Researcher: The target is an Hpt domain-containing protein from an unclassified Caulobacter, possibly just one domain of it. The site is mostly helical, and the binder is a nanobody.

Target sequence: MSELEDRFEALKRRFAARCAEDLPVIERALADPKAVSAEDLRFVVHRLSGAAGTFGFAELSAAAGEADDLLVADKSVPPDVLGRVAELTGAVMRDFGT

Starting nanobody: EVQLVESGGGLVQTGGSLRLSCTASGSLSSFLIIGWYRQVPGTQYELVAGIGFIGKKFYEDSVKGRFTISRDNAKNTLYLQMNSLKPEDTGMYYCAGYIFGILEFSWGQGTQVTVSS

Folding the sequences together gives this model.
């Protein structure tokens, strides 16, 4: 196993650990849309989309990107889109964050 | 389909306490987020308290310090302990949550809480 592969896996675990900071914001927005500003939500989903893409979580990156695109366009994020982001974020944490 | 059934509502005097229960027909661990909502007459639904996937608890500002949300996954039951009740806490209380893979919010039938002065 190469040292490069070990370092990449460590970065993925660090990404999963940071998902623990992002998930509560997304969950709050899903449960109570008025409690999370569009600016705060966009910051979270924009960062999540980029980082998830870097570490090969393509479904999460795409779902977060869809939410980001909607917020950039000054639109609300439908519950099914936001729910999908939260679900995939939780799955990363469950699989890689122990 | 997971069904949510609330209980524990009733009539109570100002300053009193109630404990609401919400039993799920399936596993509570299947919920991404689950919580308690209320509808005060003449208003829209508002989140009272919730628990997220990693156990993070959320409270509406007016109930912080008075209400405590908890869950018992072994009993598939979500609880809301309501202390120091006020007349403005009167309303229909619903258990609701978002289940992994369904992409829908699931709602219970509600339980009435009435706080008299």
């Amino acid at each position: 196993m190469s040292e490069l592969e070990d370092r990449f896996e460590a970065l993925k675990r660090r990404f999963a650990a940071r998902c623990a900071e992002d998930l509560p914001v997304i969950e709050r927005a899903l449960a109570d849309p008025k409690a999370v500003s569009a600016e705060d939500l966009r910051f979270v989903v924009h960062r999540l989309s980029g980082a998830a893409g870097t570490f090969g979580f393509a479904e999460l990156s795409a779902a977060a990107g869809e939410a980001d695109d909607l917020l950039v366009a000054d639109k609300s994020v439908p519950p099914d889109v936001l729910g999908r982001v939260a679900e995939l974020t939780g799955a990363v944490m469950r699989d890689f964050g122990t | 389909e997971v069904q949510l059934v609330e209980s524990g509502g009733g009539l109570v005097q100002t300053g009193g306490s109630l404990r609401l229960s919400c039993t799920a027909s399936g596993s509570l661990s299947s919920f991404l987020i689950i919580g308690w909502y209320r509808q005060v007459p003449g208003t829209q639904y508002e989140l009272v308290a919730g628990i997220g996937f990693i156990g993070k608890k959320f409270y509406e500002d007016s109930v912080k310090g008075r209400f405590t949300i908890s869950r018992d996954n072994a009993k598939n039951t979500l609880y809301l302990q309501m202390n120091s009740l006020k007349p403005e806490d009167t309303g229909m209380y619903y258990c609701a949550g978002y289940i992994f893979g369904i992409l829908e919010f699931s709602w219970g039938q509600g339980t009435q809480v009435t706080v008299s002065s």

How do they meet?

Modeller: All structures and binding effects here are computed estimates that experiments would have to confirm. Numbering runs sequentially along each chain, without an antibody scheme. The nanobody's three binding loops, CDR1 to CDR3, cover the target's helices around Glu27 and Glu87. From its framework, Tyr37 hydrogen-bonds to the backbone of target Ala31, and Leu47 rests against target Asp32.

Researcher: Each round starts from the best design so far, the parent sequence. What does G52S in CDR2 do?

Modeller: It is predicted to be severely damaging. Binder Gly52 only grazes target Glu27, yet with serine no reliable binding arrangement emerges. There may be little room for a side chain.

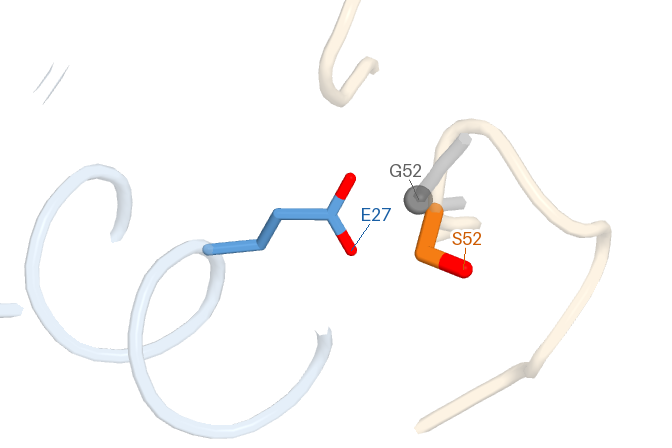
G52S beside target Glu27, with the old side chain gray, the new one orange and target residues blue. Dashes in these pictures mark polar contacts in a single prediction; a bond that most other predictions lack is treated as absent in the text.

Researcher: What about F58Q in CDR2, with I99D and F100A in CDR3?

Modeller: That scores far below the parent sequence, and the complex becomes uncertain. Binder Phe58 originally lies against target Pro24 and Arg28, and Phe100 against target Glu87, while Ile99 has no lasting contact. Losing aromatic surface is a plausible cause.

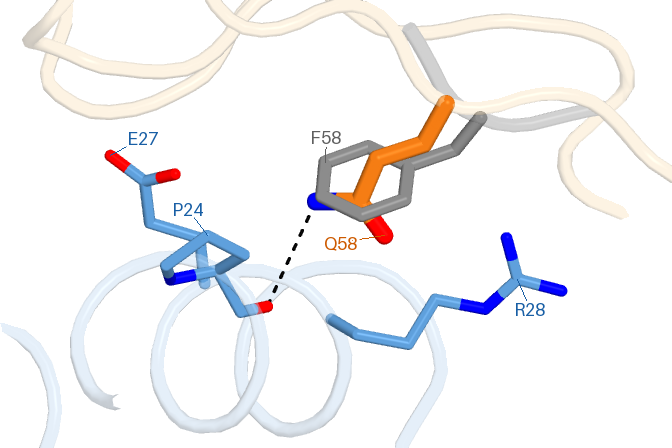
F58Q with target Pro24, Glu27 and Arg28.

Researcher: And I33R in CDR1, with G52L and F53W in CDR2?

Modeller: This variant is much less likely to bind, by the model, which cannot place it reliably. In the parent sequence, Ile33 touches target Glu27 and Ala31. Binder Phe53 meets target Leu23 and Gly90, and its backbone hydrogen-bonds to target Glu27. Every substitution adds bulk, suggesting crowding.

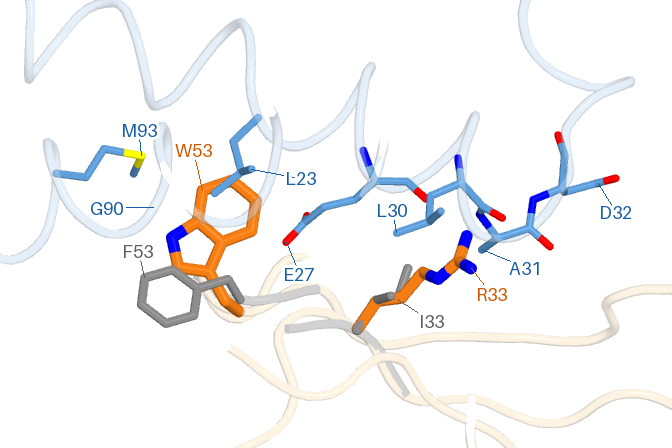
F53W and I33R laid onto the earlier design's pose, near target Leu23, Glu27 and Ala31.

Researcher: How do L32Y in CDR1 and F53H and I54M in CDR2 fare?

Modeller: They are computed to be highly unfavorable, leaving no dependable pose. Binder Leu32 starts against target Ala86 and Glu87, and Ile54 against target Met93. Reshaping these contacts while putting a more polar ring beside target Leu23 may spoil the fit.

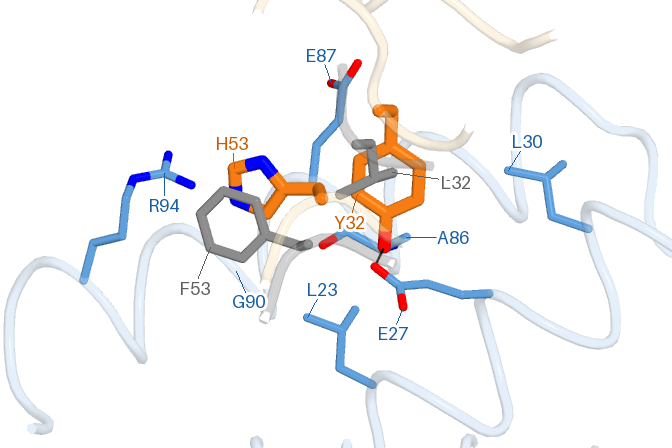
L32Y and F53H with target Leu23, Glu27, Ala86 and Glu87.

Researcher: What of L32N and I33R, with L103Y in CDR3?

Modeller: They score far below the parent sequence, with the binder's placement unresolved. Its Leu103 originally sits against target Asp80 and Gly83. All three substitutions replace aliphatic contact residues, so none can be blamed alone.

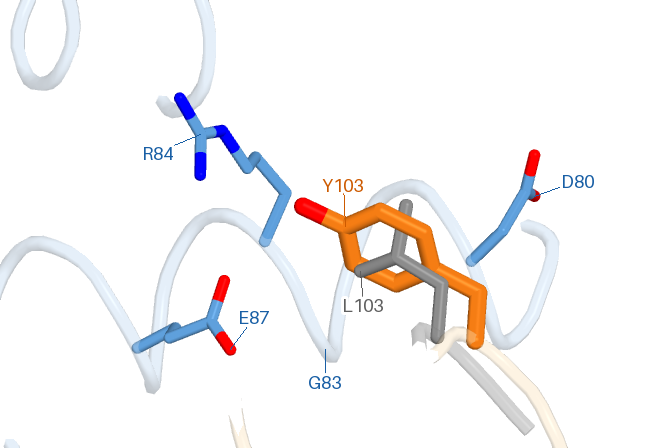
L103Y laid onto the earlier design's pose, near target Asp80, Gly83, Arg84 and Glu87.

Researcher: And L103K alone?

Modeller: It is predicted to be advantageous and enters the parent sequence. Leucine's contacts with target Asp80 and Gly83 give way to a lysine near target Arg84, while binder Phe105 gains contact with target Leu30. Neighboring positive charges should repel, but the target's nearby Asp80 and Glu87 may compensate.

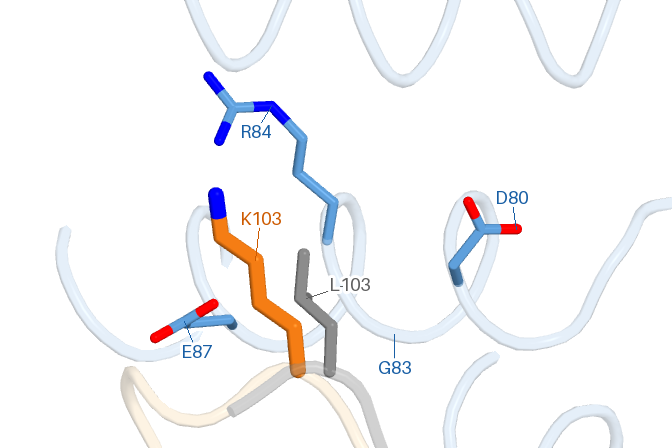
L103K with target Asp80, Gly83, Arg84 and Glu87.

Researcher: What happens with Y98F, G101A and F105W, all in CDR3?

Modeller: The set is computed to be unfavorable. Binder residue 98 keeps its contacts with target Leu30 and Gly83, and Trp105 reaches target Ala31 as well as Leu30. However, binder residue 101 loses its backbone hydrogen bond to target Glu87, which may matter in this setting.

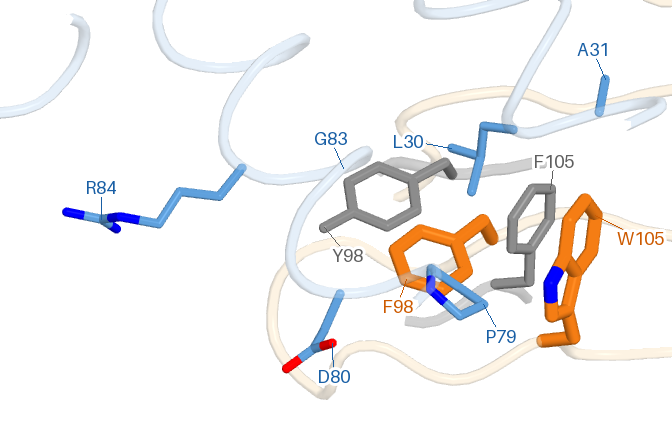
Y98F and F105W with target Leu30, Ala31 and Gly83.

Researcher: How does G52S do with binder Lys103 present?

Modeller: It scores below the parent sequence. Serine brushes target Glu27 just as glycine does, so the contacts don't explain the decline.

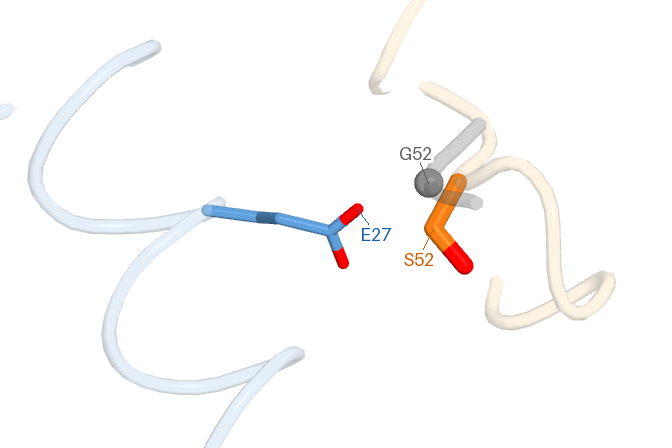
G52S with target Glu27.

Researcher: What about K56A in CDR2, with Y98F and F100I?

Modeller: This design is more likely to bind, by the model, and all three substitutions carry forward. Binder Ala56 settles against target Pro24, which lysine only skims. Phe98 adds target Pro79 to its contacts, and Ile100 keeps phenylalanine's contact with target Glu87. Elsewhere, binder Ile54 reaches target Ala20, and Lys103 lies along target Arg84 and Glu87. Nonpolar side chains may suit the two proline rings, though no substitution is isolated.

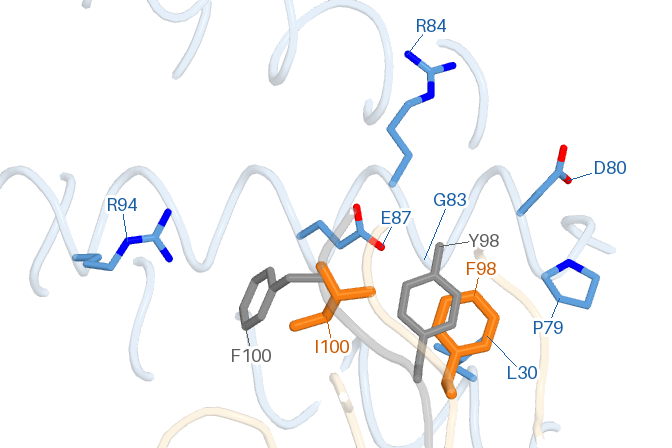
Y98F and F100I with target Leu30, Pro79, Gly83 and Glu87.

Researcher: And F58L alone?

Modeller: It is predicted to be strongly damaging. Leucine keeps contact with target Arg28 but loses Pro24, and the contacts just gained by binder Ile54 and Lys103 disappear. The broad phenylalanine ring probably steadies the interface by spanning both target residues.

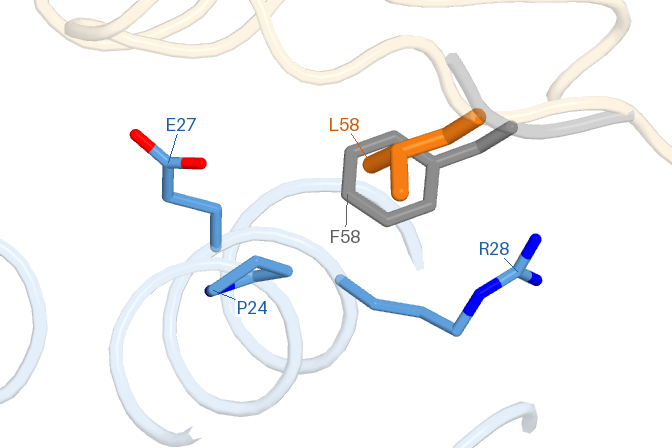
F58L with target Pro24, Glu27 and Arg28.

Researcher: What does a round of F53Y, F98N and F105Y give?

Modeller: The result scores below the parent sequence. Binder Tyr53 gains a hydrogen bond to target Arg94 but leaves Gly90. Asn98 loses target Pro79 and Gly83, Tyr105 only skims target Leu30 and Ala31, and binder Lys103 loses its salt bridge to target Glu87. The new bond apparently cannot repay those losses.

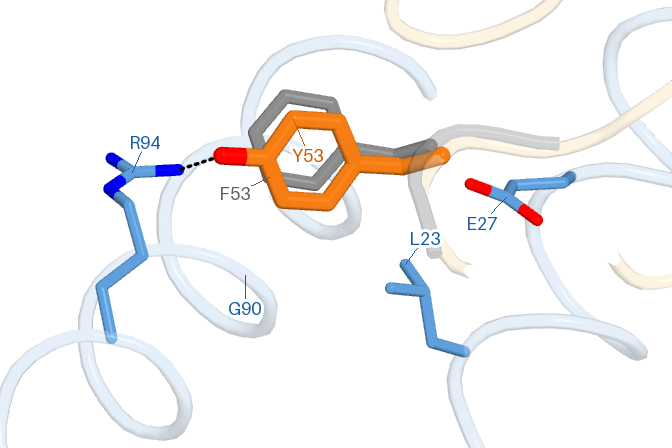
F53Y with target Leu23, Glu27, Gly90 and Arg94.

Researcher: What does G52S do in this parent sequence?

Modeller: It is computed to be very unfavorable. Serine turns glycine's faint contact with target Glu27 into a hydrogen bond, but the backbone of binder Phe53 loses its own bond to that glutamate. Binder Ile54 and Ala56 also part from target Ala20 and Pro24, suggesting that CDR2 shifts.

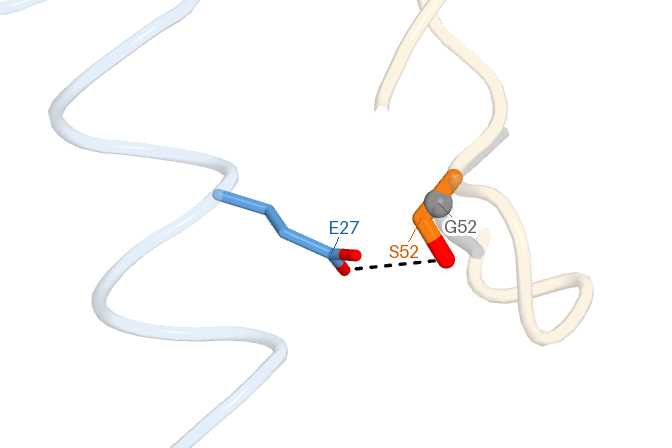
G52S next to target Glu27.

Researcher: How about L32Y, I54M and I99D?

Modeller: By the model, that variant is far less likely to bind. Binder residue 32 moves from target Ala86 to Glu87, residue 54 trades target Ala20 for Leu23, and residue 99 loses its light touch on Glu87. Binder Gly101 also loses its hydrogen bond there. Added bulk or negative charge may disturb the fit around this glutamate.

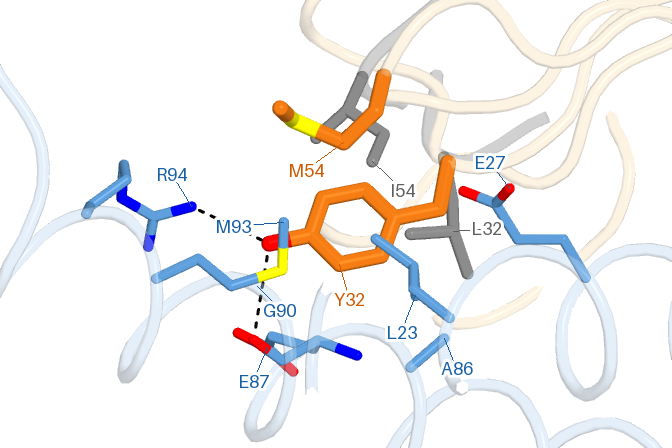
L32Y and I54M with target Leu23, Ala86, Glu87 and Met93.

Researcher: And L32I, I33G and F58D?

Modeller: They are predicted to be heavily damaging, and no trustworthy complex emerges. Binder residue 32 changes shape beside target Ala86, glycine removes the side chain facing target Glu27 and Ala31, and aspartate replaces the ring over target Pro24 and Arg28. Lost hydrophobic surface is a likely reason.

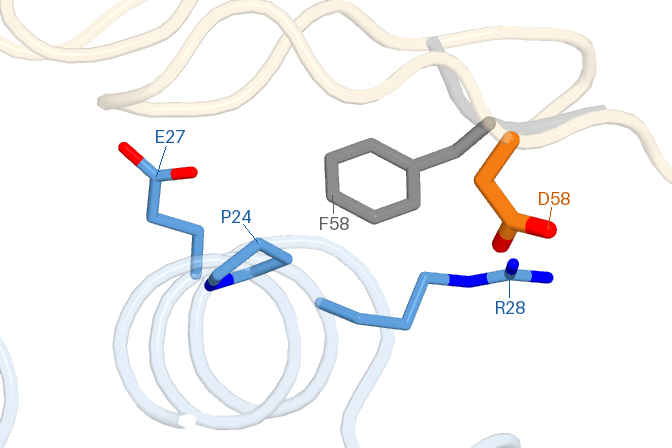
F58D laid onto the earlier design's pose, near target Pro24, Glu27 and Arg28.

Researcher: What about I34M in CDR1, with G101K and F105W?

Modeller: This scores above the parent sequence and replaces it. The larger ring of binder Trp105 covers target Ala31 as well as Leu30. Neither Met34 nor Lys101 steadily touches the target, and residue 101's backbone bond to target Glu87 goes. Binder Leu32 gains target Glu27, while Lys103 gains target Gly83 and keeps its salt bridge to Glu87 despite no longer lying against it. F105W and the same lost bond also occur in the unfavorable seventh round, so neither alone explains this result.

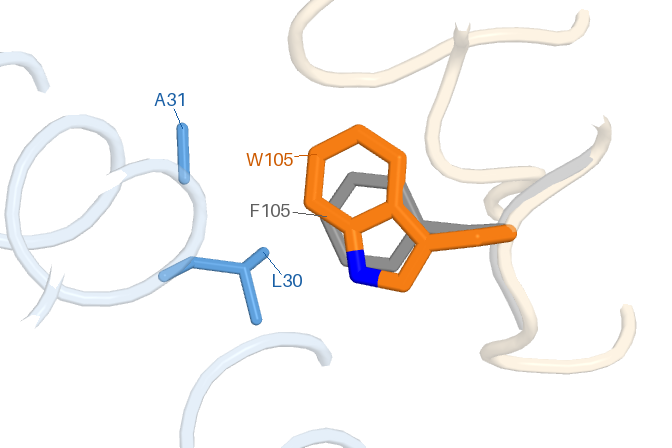
F105W with target Leu30 and Ala31.

Researcher: How do I33W, I54R and F58Y fare?

Modeller: They are computed to be deeply unfavorable, with no settled binding position. In the parent sequence, Ile54 nestles among target Ala20, Leu23 and Met93, a hydrophobic patch that probably suits arginine poorly. Tryptophan could also crowd target Glu27 and Ala31, while tyrosine adds a hydroxyl near target Pro24 and Arg28.

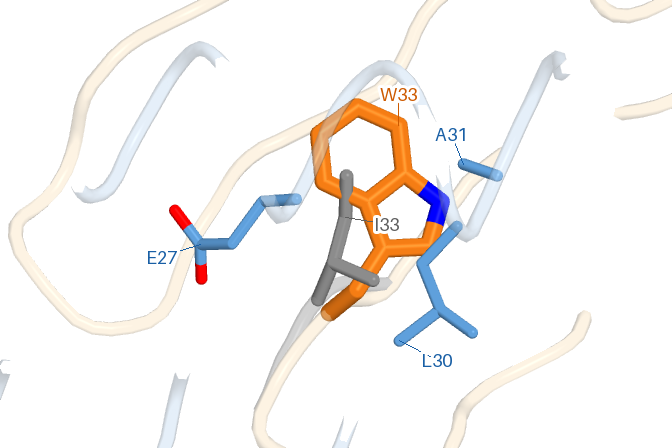
I33W laid onto the earlier design's pose, near target Glu27, Leu30 and Ala31.

Researcher: And F98L, I100R and K103Q?

Modeller: Together they score far below the parent sequence. Binder Arg100 turns a simple contact with target Glu87 into a salt bridge, but approaches the target's positive Arg94. Gln103 loses lysine's salt bridge and touches only target Gly83, while Leu98 retains just a faint contact with target Leu30. The new charge pair seems insufficient to offset the looser fit.

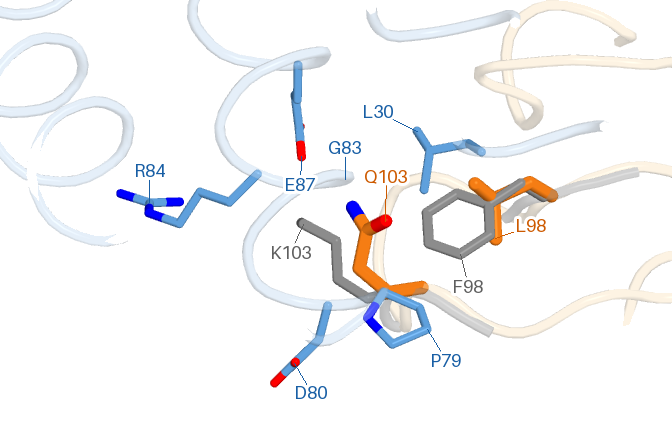
K103Q and F98L with target Leu30, Pro79, Gly83 and Glu87.

Researcher: What comes of L32N, A56S and K103A?

Modeller: They are predicted to be very damaging. Binder Asn32 loses target Ala86 and scarcely reaches Glu27, and Ser56 loosens from target Pro24. Ala103 keeps only target Asp80, without the salt bridge. Lost nonpolar contact and lost charge may both contribute.

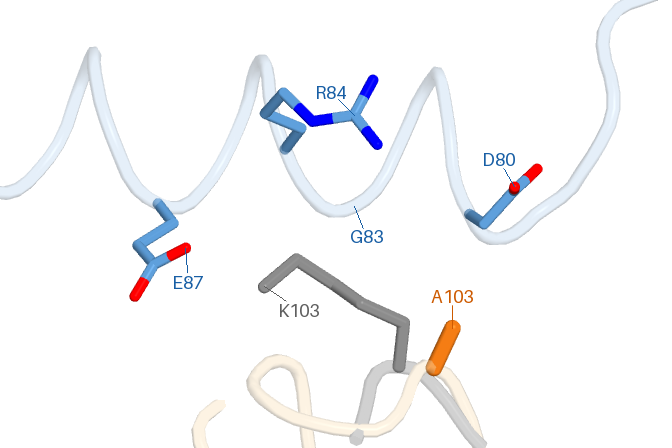
K103A with target Asp80, Gly83, Arg84 and Glu87.

Researcher: And G52S in the current parent sequence?

Modeller: The model makes it much less likely to bind. Serine, like glycine, hardly meets target Glu27, but binder Phe53 loses its backbone bond there and binder Leu32 its contact. Binder Ile54 also leaves target Ala20. Even a small side chain appears to unsettle this loop.

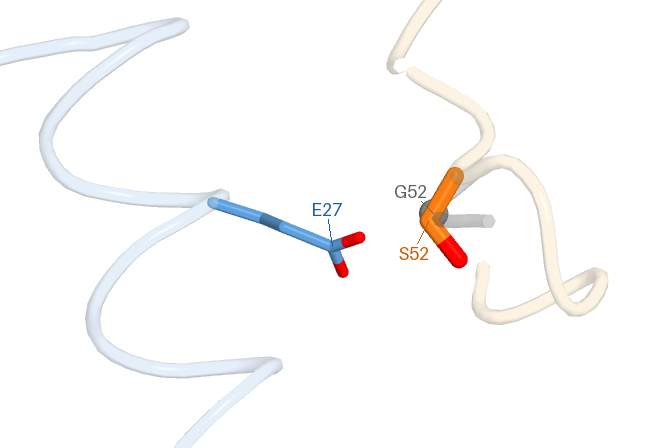
G52S alongside target Glu27.

Researcher: Which design comes out best overall?

Modeller: The one carrying I34M, K56A, Y98F, F100I, G101K, L103K and F105W. It scores far above the start, with a confidently predicted interface.

Its sequence: EVQLVESGGGLVQTGGSLRLSCTASGSLSSFLIMGWYRQVPGTQYELVAGIGFIGAKFYEDSVKGRFTISRDNAKNTLYLQMNSLKPEDTGMYYCAGFIIKIKEWSWGQGTQVTVSS

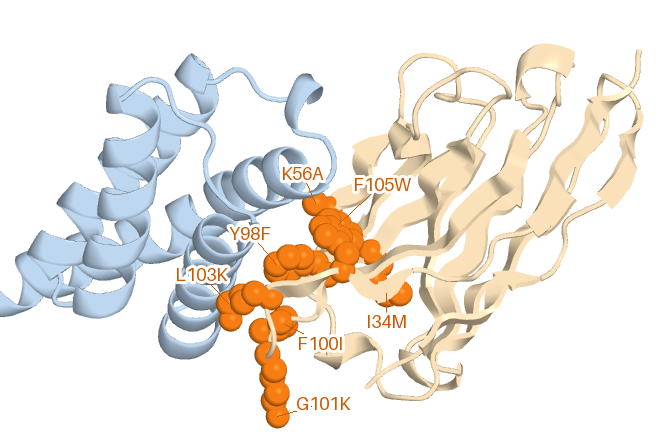
The whole final complex, with the target pale blue, the binder pale orange and side chains that differ from the start as orange spheres.

Researcher: So what does this target want from a binder?

Modeller: The predictions favor close nonpolar contact with a few polar anchors. Single substitutions give the clearest evidence: binder Gly52 beside the Phe53 backbone bond to target Glu27, Phe58 across target Pro24 and Arg28, and Lys103 near target Asp80 and Glu87.

Combined substitutions suggest aliphatic side chains at binder positions 32 and 33 around target Glu27, at 54 against target Ala20, Leu23 and Met93, and at 100 against target Glu87. They also point to a small Ala56, and to aromatic Phe98 and Trp105 around target Leu30. The binder's framework contacts through Tyr37 and Leu47 persist but are untested.

The predictions disfavor a side chain at binder position 52, losing the ring at 58 or 98, and combinations that put bulky or polar residues at 32, 33 or 54. Here, a new hydrogen bond or salt bridge is not expected to pay when established contacts are lost with it.